The target is a DUF2225 domain-containing protein from Lentimicrobium.

Target sequence: MIISNPMIVHCPKCGQKHQKMNLASGNTFGGIFWSDGSYIAPMLPDLPVFTRCAQCSQIFNSLKAESEEAAGFDEAQDLPEVEHLSREDIEEALDSGVFEDAGDEKLLRISLWQKMNRHPWKNEEPVPAPDDPGYHKNAEALIALLNGPDSESLIRKAELYRNLGKFDQCIATLQKISDSLVKTYKNQLEKACRSQKSGTICIS

Starting minibinder sequence: GLSPEERLELFKNFLLYYVKDIKRKFKEYGINDKALLKEMLREAADDIGVDVDEFFGPDDPFPFIDFDDFDDDD

Structure prediction before any mutation:
């Protein structure tokens, strides 16, 4: 893991400067991963993408905003931080259409999906996926955005089907994956599908 | 290159940000495991090249971090 000087990120509406941690490289060693892509990893902090401006409350994509690397830590330390959105903030962004394209919408819907899921710790029994109309609506909208043939898109789509209790569609989606790098992930999702378990699982 | 003082300050600020992120996730996921949090911080420090046991002592390797505040969310 390699840490650089902070980024200074500018609100696109009012110009307010924010500081954001700048990770030149990270890795997944020692990480704990769940089937929905949620994780806790000592060498890969979960950096916010969408954030709310500390000055004018504008929700924006911090990766697309104007930014520069600070000359040193002292330049950035007194600036407000780029903060993660709450669930309510994400719902506001989706309802208001504050995003520029389908890629931005996908990121927001993934974040909402992950925040609404439960994440059983290691030895705990998985619980069913949320039985919430907003959860289902978001999950279906996200499935519609996952059209790529890549293994990441297919894995996410399969997990979303499984969380919705659509186990046959989950299996069918998993069968499209030929990438051996995700074999363990695919096999664990398939086992959960065949057991008709809809809740997130810890990936080993 | 960074001076030793700059390196120490960068490390402390990174760990304070990182602890904030991990505590947020632990709270969101219902994880209450101080030993795991400490283990994750040691792994991060070791990866950066900082021996926190040597620098701060093995009994309290993160004296600038409050490990107790996520226990109070019940």
């Amino acid at each position: 893991m390699i840490i650089s000087n902070p980024m200074i990120v500018h609100c696109p509406k009012c110009g307010q400067k924010h500081q954001k941690m700048n990770l030149a490289s990270g890795n997944t060693f020692g990480g704990i991963f769940w089937s929905d892509g949620s994780y806790i990893a000592p060498m890969l902090p979960d950096l916010p993408v969408f954030t709310r401006c500390a000055q004018c409350s504008q929700i924006f994509n911090s990766l697309k905003a104007e930014s520069e690397e600070a000359a040193g830590f002292d330049e950035a330390q007194d600036l407000p931080e780029v903060e993660h959105l709450s669930r309510e903030d994400i719902e506001e962004a989706l309802d208001s259409g504050v995003f520029e394209d389908a890629g931005d919408e996908k990121l927001l819907r993934i974040s909402l999906w992950q925040k609404m899921n439960r994440h059983p710790w290691k030895n705990e029994e998985p619980v069913p996926a949320p039985d919430d109309p907003g959860y289902h609506k978001n999950a279906e909208a996200l499935i519609a955005l996952l059209n790529g043939p890549d293994s990441e898109s297919l894995i996410r789509k399969a997990e979303l089907y499984r969380n919705l209790g659509k186990f046959d569609q989950c299996i069918a989606t998993l069968q499209k994956i030929s990438d051996s790098l995700v074999k363990t992930y695919k096999n664990q999702l398939e086992k959960a599908c065949r057991s008709q378990k809809s809740g997130t699982i810890c990936i080993s | 290159g960074l001076s030793p003082e700059e390196r120490l300050e960068l490390f402390k600020n990174f760990l304070l940000y990182y602890v904030k992120d991990i505590k947020r996730k632990f709270k969101e996921y219902g994880i209450n495991d101080k030993a795991l949090l400490k283990e994750m911080l040691r792994e991060a420090a070791d990866d950066i090249g900082v021996d926190v046991d040597e620098f701060f002592g093995p009994d309290d390797p993160f004296p600038f971090i409050d490990f107790d505040d996520f226990d109070d969310d019940d």

Every statement about binding rests on a prediction of the interface, so structures and outcomes alike are computed rather than measured.

## Design 1: N13Q

The edit N13Q, in the binder's first helix, leaves computed binding about level with the start. N13 rests against target F73, whereas glutamine, the same amide on a longer side chain, finds no stable partner. The contact therefore seems to contribute little, and the starting sequence remains the working design.

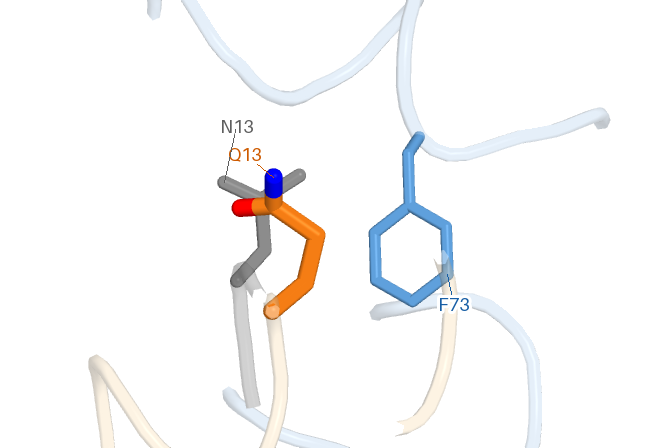
N13Q beside target F73, with the old side chain in gray, the new one in orange and the target residue in blue. Here and below, any dashes link polar atoms that lie close in one sampled model; the text follows the consensus of the predictions, so the two can differ.

## Design 2: F14V

With F14V, at the next position along the helix, the modelled interaction is essentially unchanged. The phenylalanine ring spans a nonpolar patch formed by target M1, I3, M21 and P45, of which the smaller valine reaches only I3. Binder D21 and I22 gain packing elsewhere, which may offset the loss. The edit is not retained.

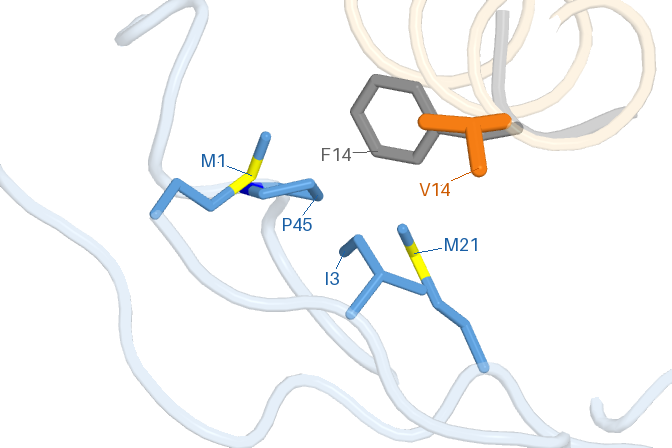
F14V among target M1, I3, M21 and P45.

## Design 3: Y17R and D47S

Combining Y17R in the first helix with D47S in the second makes no clear difference to predicted binding. Y17 lies against target M21 and L47. Arginine keeps the M21 contact, hydrogen-bonds to target Q19 and forms a salt bridge with target E81. Serine at binder position 47 still touches target M1 and M43 but lacks the aspartate's hydrogen bond to the M1 backbone. The edits may cancel, or each may matter little, and neither is carried forward.

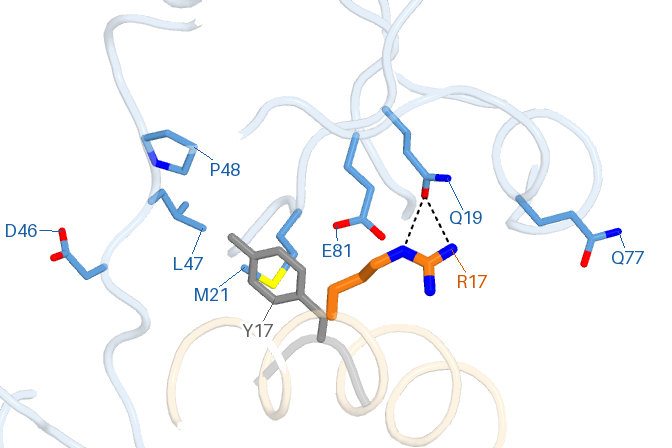
Y17R with nearby target residues, including Q19, M21, L47 and E81.

## Design 4: Y18M and D21V

The design carrying Y18M and D21V, both in the first helix, is expected to be a weaker binder. In the working design, Y18 hydrogen-bonds to the target backbone at A41 and P42, and D21 does so at target D46. Neither nonpolar replacement offers an equivalent polar group, which could account for the decline. The variant cannot be placed reliably on the target, however, so its contacts are unknown and the explanation is tentative. Both edits are dropped.

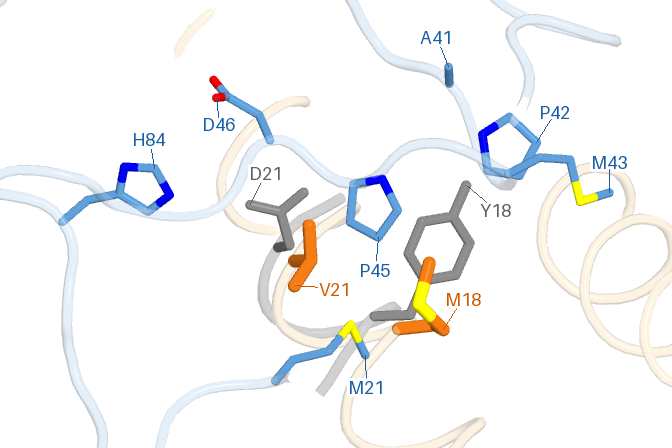
Y18M and D21V near target A41, P42, P45 and D46.

## Design 5: E43M

Computed binding goes up sharply with E43M, in the second helix. The glutamate touches only target P42, while methionine reaches target F29, P42 and M43. A flexible nonpolar side chain probably suits this patch better than a carboxylate, which is costly to withdraw from water without a polar partner. The gain comes even though binder F14 loses its contacts with target M1, I3 and M21. This variant becomes the working design.

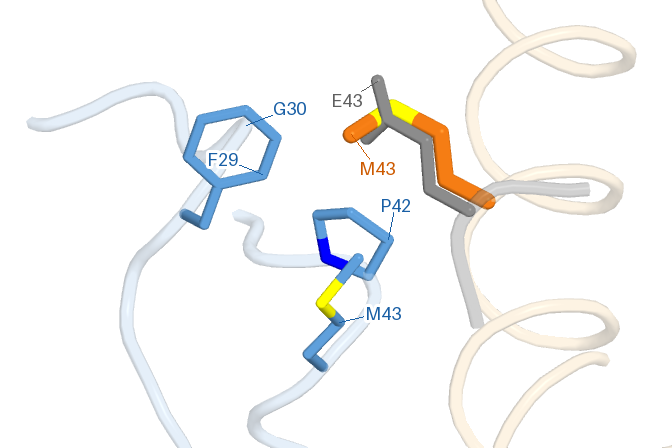
Binder edit E43M with target F29, G30, P42 and M43.

## Design 6: N13K

N13K, in the first helix, is predicted to impair binding. In the working design N13 touches target I3 and F73, and lysine keeps only F73. A positive charge may be poorly accommodated beside these nonpolar residues, although contacts also shift elsewhere along the helix and the cause is uncertain. The binder keeps N13.

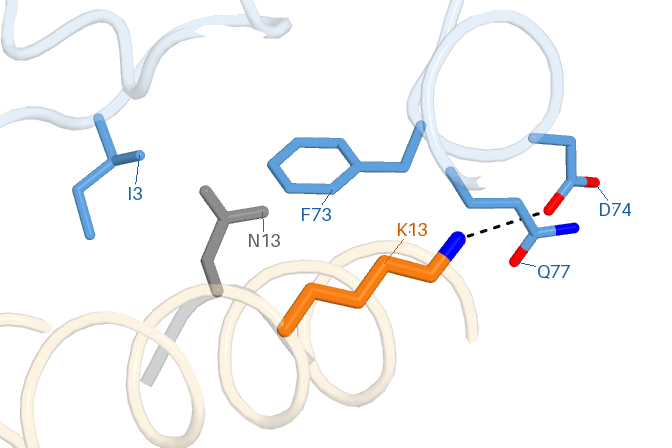
N13K alongside target I3, F73, D74 and Q77.

## Design 7: I48R

The modelled interaction gets weaker when I48R is introduced into the second helix. Isoleucine sits against target I3, whereas arginine lies against target M1. Both partners are hydrophobic, and the arginine gains no salt bridge, so the likely cost is an uncompensated charge on a nonpolar surface. The edit is set aside.

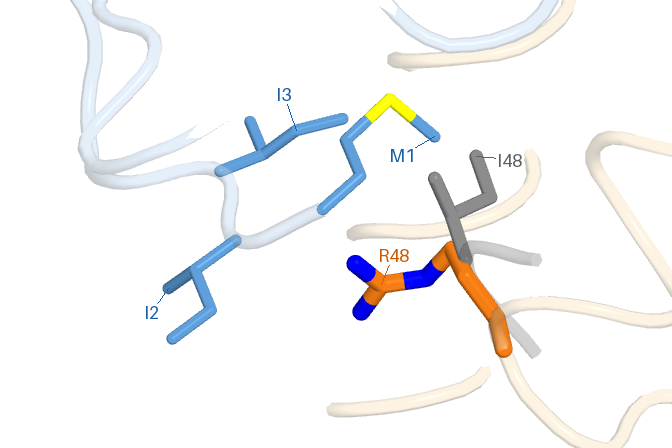
I48R next to target M1, I2 and I3.

## Design 8: Y18I and I48M

Together, Y18I in the first helix and I48M in the second are predicted to improve binding. In the working design, Y18 contacts target M21 and P45 and no longer makes its original backbone hydrogen bonds, so its hydroxyl may be dispensable. Isoleucine instead meets target M1 and P42, while methionine at binder position 48 exchanges target I3 for M1.

Arginine makes the same exchange in design 7, which suggests that the chemistry of the side chain matters more than simply reaching M1. Binder F14 also recovers its nonpolar contacts, but it does so in designs 6 and 7 too, so that alone cannot explain the gain. Neither edit can be credited separately, and both enter the working design.

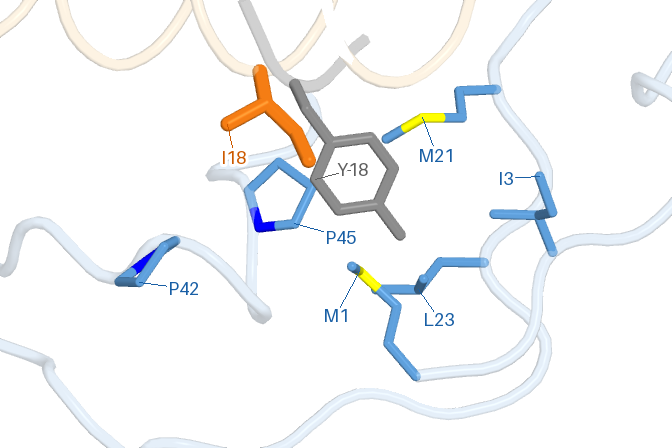
Y18I surrounded by target residues including M1, M21, P42 and P45.

## Design 9: Y29H and D47V

With Y29H in the first helix and D47V in the second, computed binding goes down steeply. Histidine preserves the tyrosine's packing against target W34, I40 and H119 and adds a hydrogen bond to H119. Valine retains contact with target M43 but gives up the aspartate's hydrogen bonds to target N27 and the M1 backbone. Nearby, binder M43 loses touch with target F29 and P42. The visible losses thus lie mainly on the second helix, although the pairing prevents assigning them to D47V. Neither edit is kept.

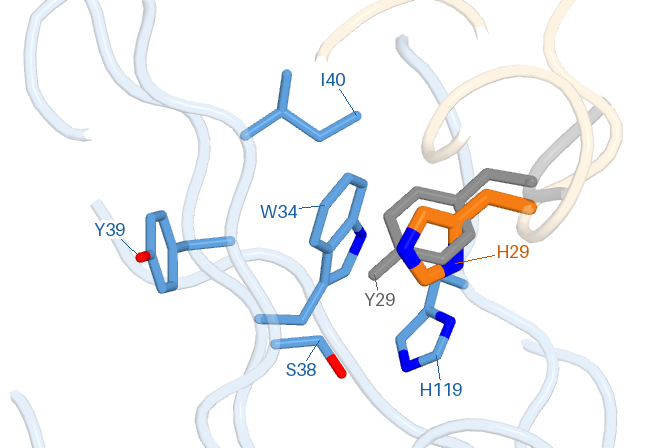
Y29H with target W34, S38, Y39, I40 and H119.

## Design 10: N13Q

N13Q, now made in a binder carrying Y18I, E43M and I48M, again has no appreciable effect on predicted binding. This time both amides touch target F73. Since glutamine is neutral with or without that contact, the position appears indifferent to the extra length. The working design stays as it is.

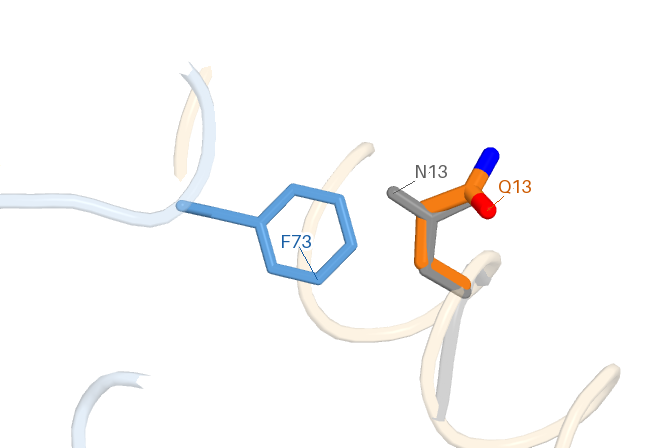
N13Q and the neighbouring target residue F73.

## Design 11: D21R and M43L

The modelled interaction holds steady under D21R in the first helix and M43L in the second. D21 rests against target P45 and D46 and hydrogen-bonds to the D46 backbone, whereas arginine forms salt bridges with target E81 and E83. Leucine at binder position 43 keeps target F29 but not G30, P42 or M43. The new charge pairs may compensate for the reduced packing, or both positions may simply tolerate these residues. The edits are not adopted.

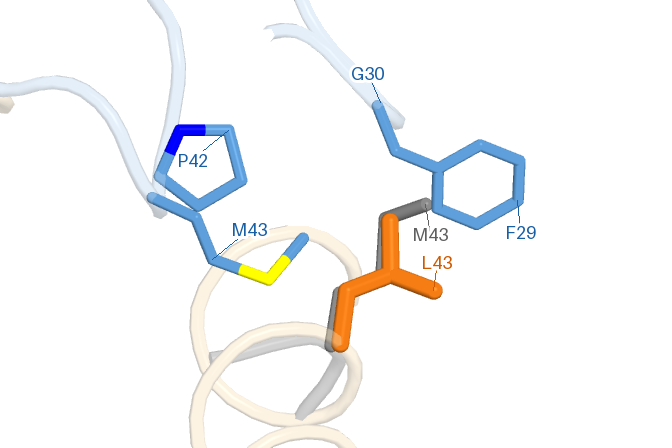
Binder edit M43L beside target F29, G30, P42 and M43.

## Design 12: K25L and M40D

The variant with K25L in the first helix and M40D in the second is expected to be a much weaker binder. K25 forms a salt bridge with target D46, hydrogen-bonds to the backbone of target Y39 and lies along target I40. Leucine preserves only the I40 contact. Binder M40 covers target I32, I40 and P42, but the short, charged aspartate reaches only P42. Losing either the polar anchor or the hydrophobic cover could be costly, and the two effects cannot be separated here. Both edits are discarded.

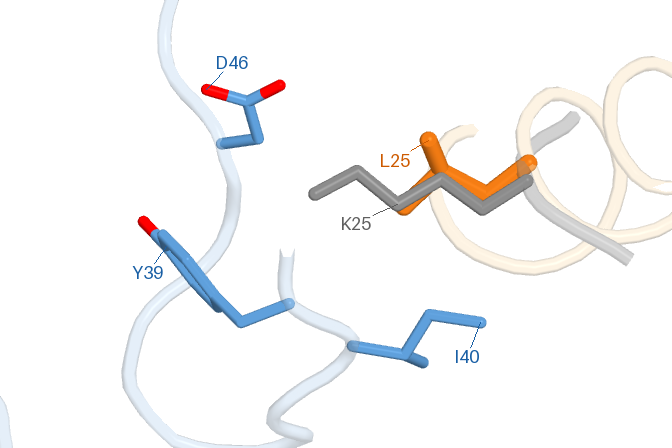
K25L near target Y39, I40 and D46.

## Design 13: M43V

M43V, in the binder's second helix, leaves computed binding about the same. Valine loses the methionine's contact with target G30 but still meets target F29, P42 and M43. Read alongside designs 5 and 11, this suggests that nonpolar character matters more here than the length or shape of methionine. The working design retains methionine.

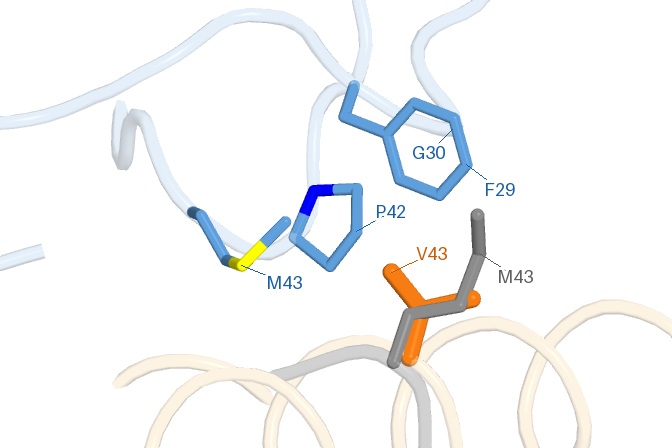
Binder edit M43V among target F29, G30, P42 and M43.

## Design 14: K20R and Y29T

Predicted binding changes little with K20R and Y29T, both in the first helix. Binder K20 pairs with target E81 and E83, while arginine pairs with E81 alone. Threonine stays in contact with target W34 and H119 but, unlike tyrosine, falls short of target I40. An aromatic ring at position 29 thus appears unnecessary, at least in this combination. Neither edit is carried forward.

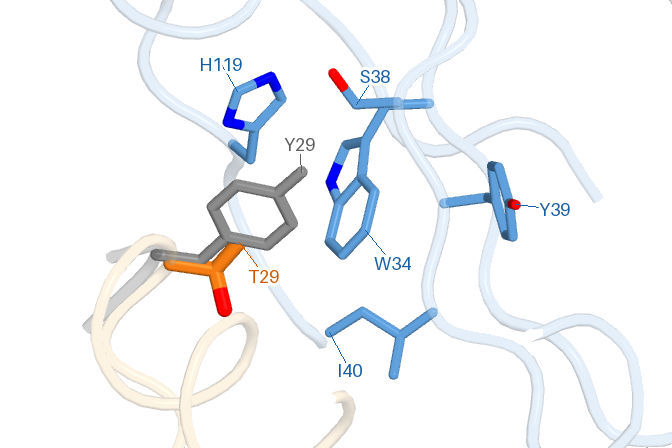
Y29T alongside target W34, S38, Y39, I40 and H119.

## Design 15: Y29A and M40I

Y29A in the first helix and M40I in the second are together predicted to impair binding severely. Binder Y29 and M40 both touch target I40, with Y29 also covering target W34 and H119, and M40 target I32 and P42. Alanine removes most of one side chain, and the branched isoleucine has less reach and flexibility than methionine, so this shared surface may be left poorly covered. The prediction gives no dependable arrangement of the complex against which to check that inference. The working design is unchanged.

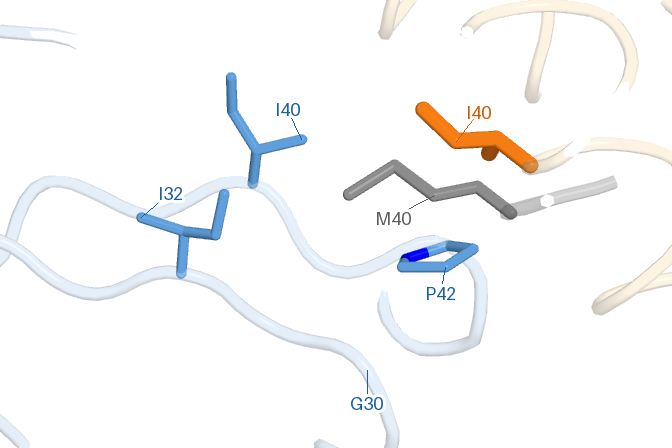
Binder edit M40I with target G30, I32, I40 and P42.

## Design 16: I18F and M40R

The modelled interaction gets far weaker with I18F in the first helix and M40R in the second. Phenylalanine keeps target P42 but loses target M1. Arginine hydrogen-bonds to the backbone of target G30 and still touches P42, yet gives up the methionine's packing against target I32 and I40. Designs 12, 15 and 16 all replace M40 and all fall sharply, which points to its importance, although each includes a second edit. This pair is also rejected.

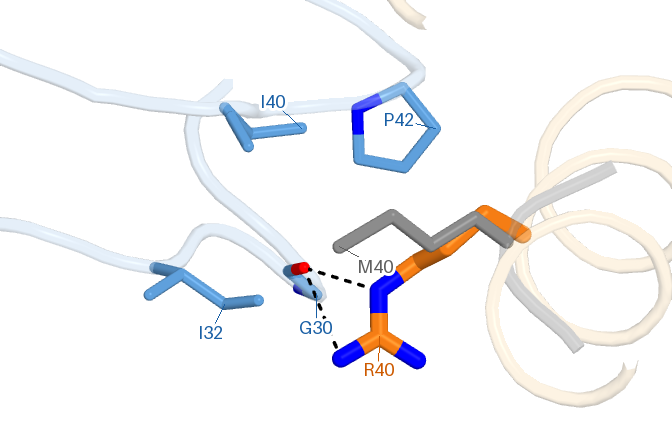
M40R next to target G30, I32, I40 and P42.

## Design 17: L16K

Computed binding goes up with L16K, in the first helix. Neither leucine nor lysine makes a persistent contact with the target, so direct contacts do not explain the gain. The neighbours shift: binder Y17 gains a hydrogen bond to target Q19 while leaving target P45 and L47, and binder I18 picks up P45. An indirect effect on how the helix sits is possible but unproven. The edit joins the working design.

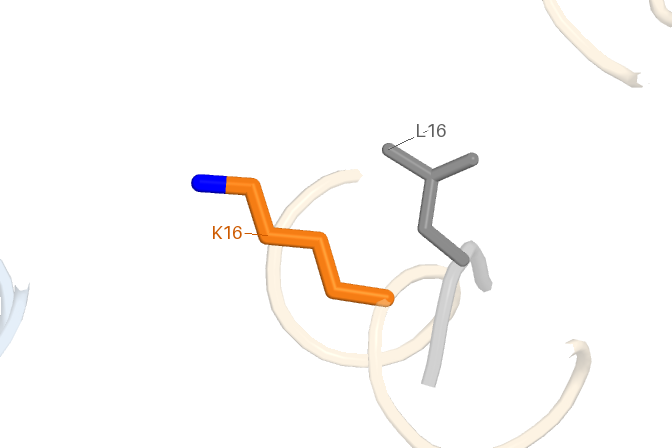
L16K, with no target residue close enough to be drawn.

## The resulting binder and the target's preferences

Design 17 is the best of the series. It carries L16K, Y18I, E43M and I48M, its interface is modelled with confidence, and it is expected to be a much stronger binder than the start.

Final sequence: GLSPEERLELFKNFLKYIVKDIKRKFKEYGINDKALLKEMLRMAADDMGVDVDEFFGPDDPFPFIDFDDFDDDD

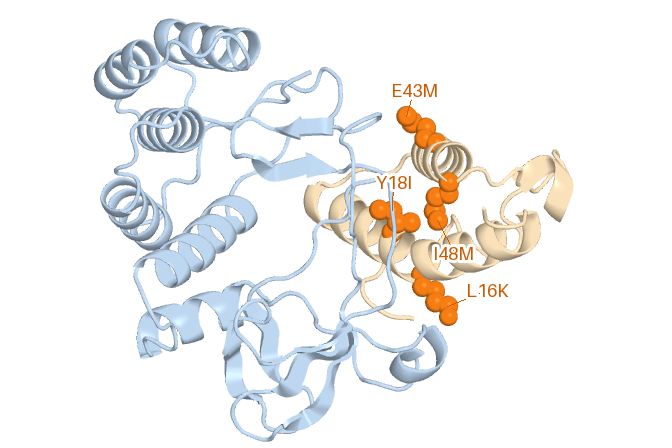
The whole final complex, with the target in pale blue, the binder in pale orange and the side chains that differ from the start as orange spheres.

The predictions favor a binder whose second helix presents nonpolar side chains to target F29, I32, I40, P42 and M43. The clearest evidence is at binder position 43, where methionine far outperforms glutamate and valine does about as well as methionine. Methionine also appears preferred at binder position 40, though only paired edits support this. Toward target M1, I3 and P42, the combination of binder I18 and M48 is favored. Lysine is preferred to leucine at position 16, despite having no direct partner.

Around this core, the best model holds polar contacts from binder K25 to target Y39 and D46, from binder D21 and D47 to the target backbone, and from binder K20 to target E81 and E83. Binder positions 14 and 29 cover nonpolar surface but can accept valine and threonine, respectively. The predictions argue against glutamate at position 43, arginine at 48 and lysine at 13. With the caution due to paired edits, they also argue against replacing M40, cutting Y29 back to alanine, or exchanging D21, K25 or D47 for purely nonpolar side chains.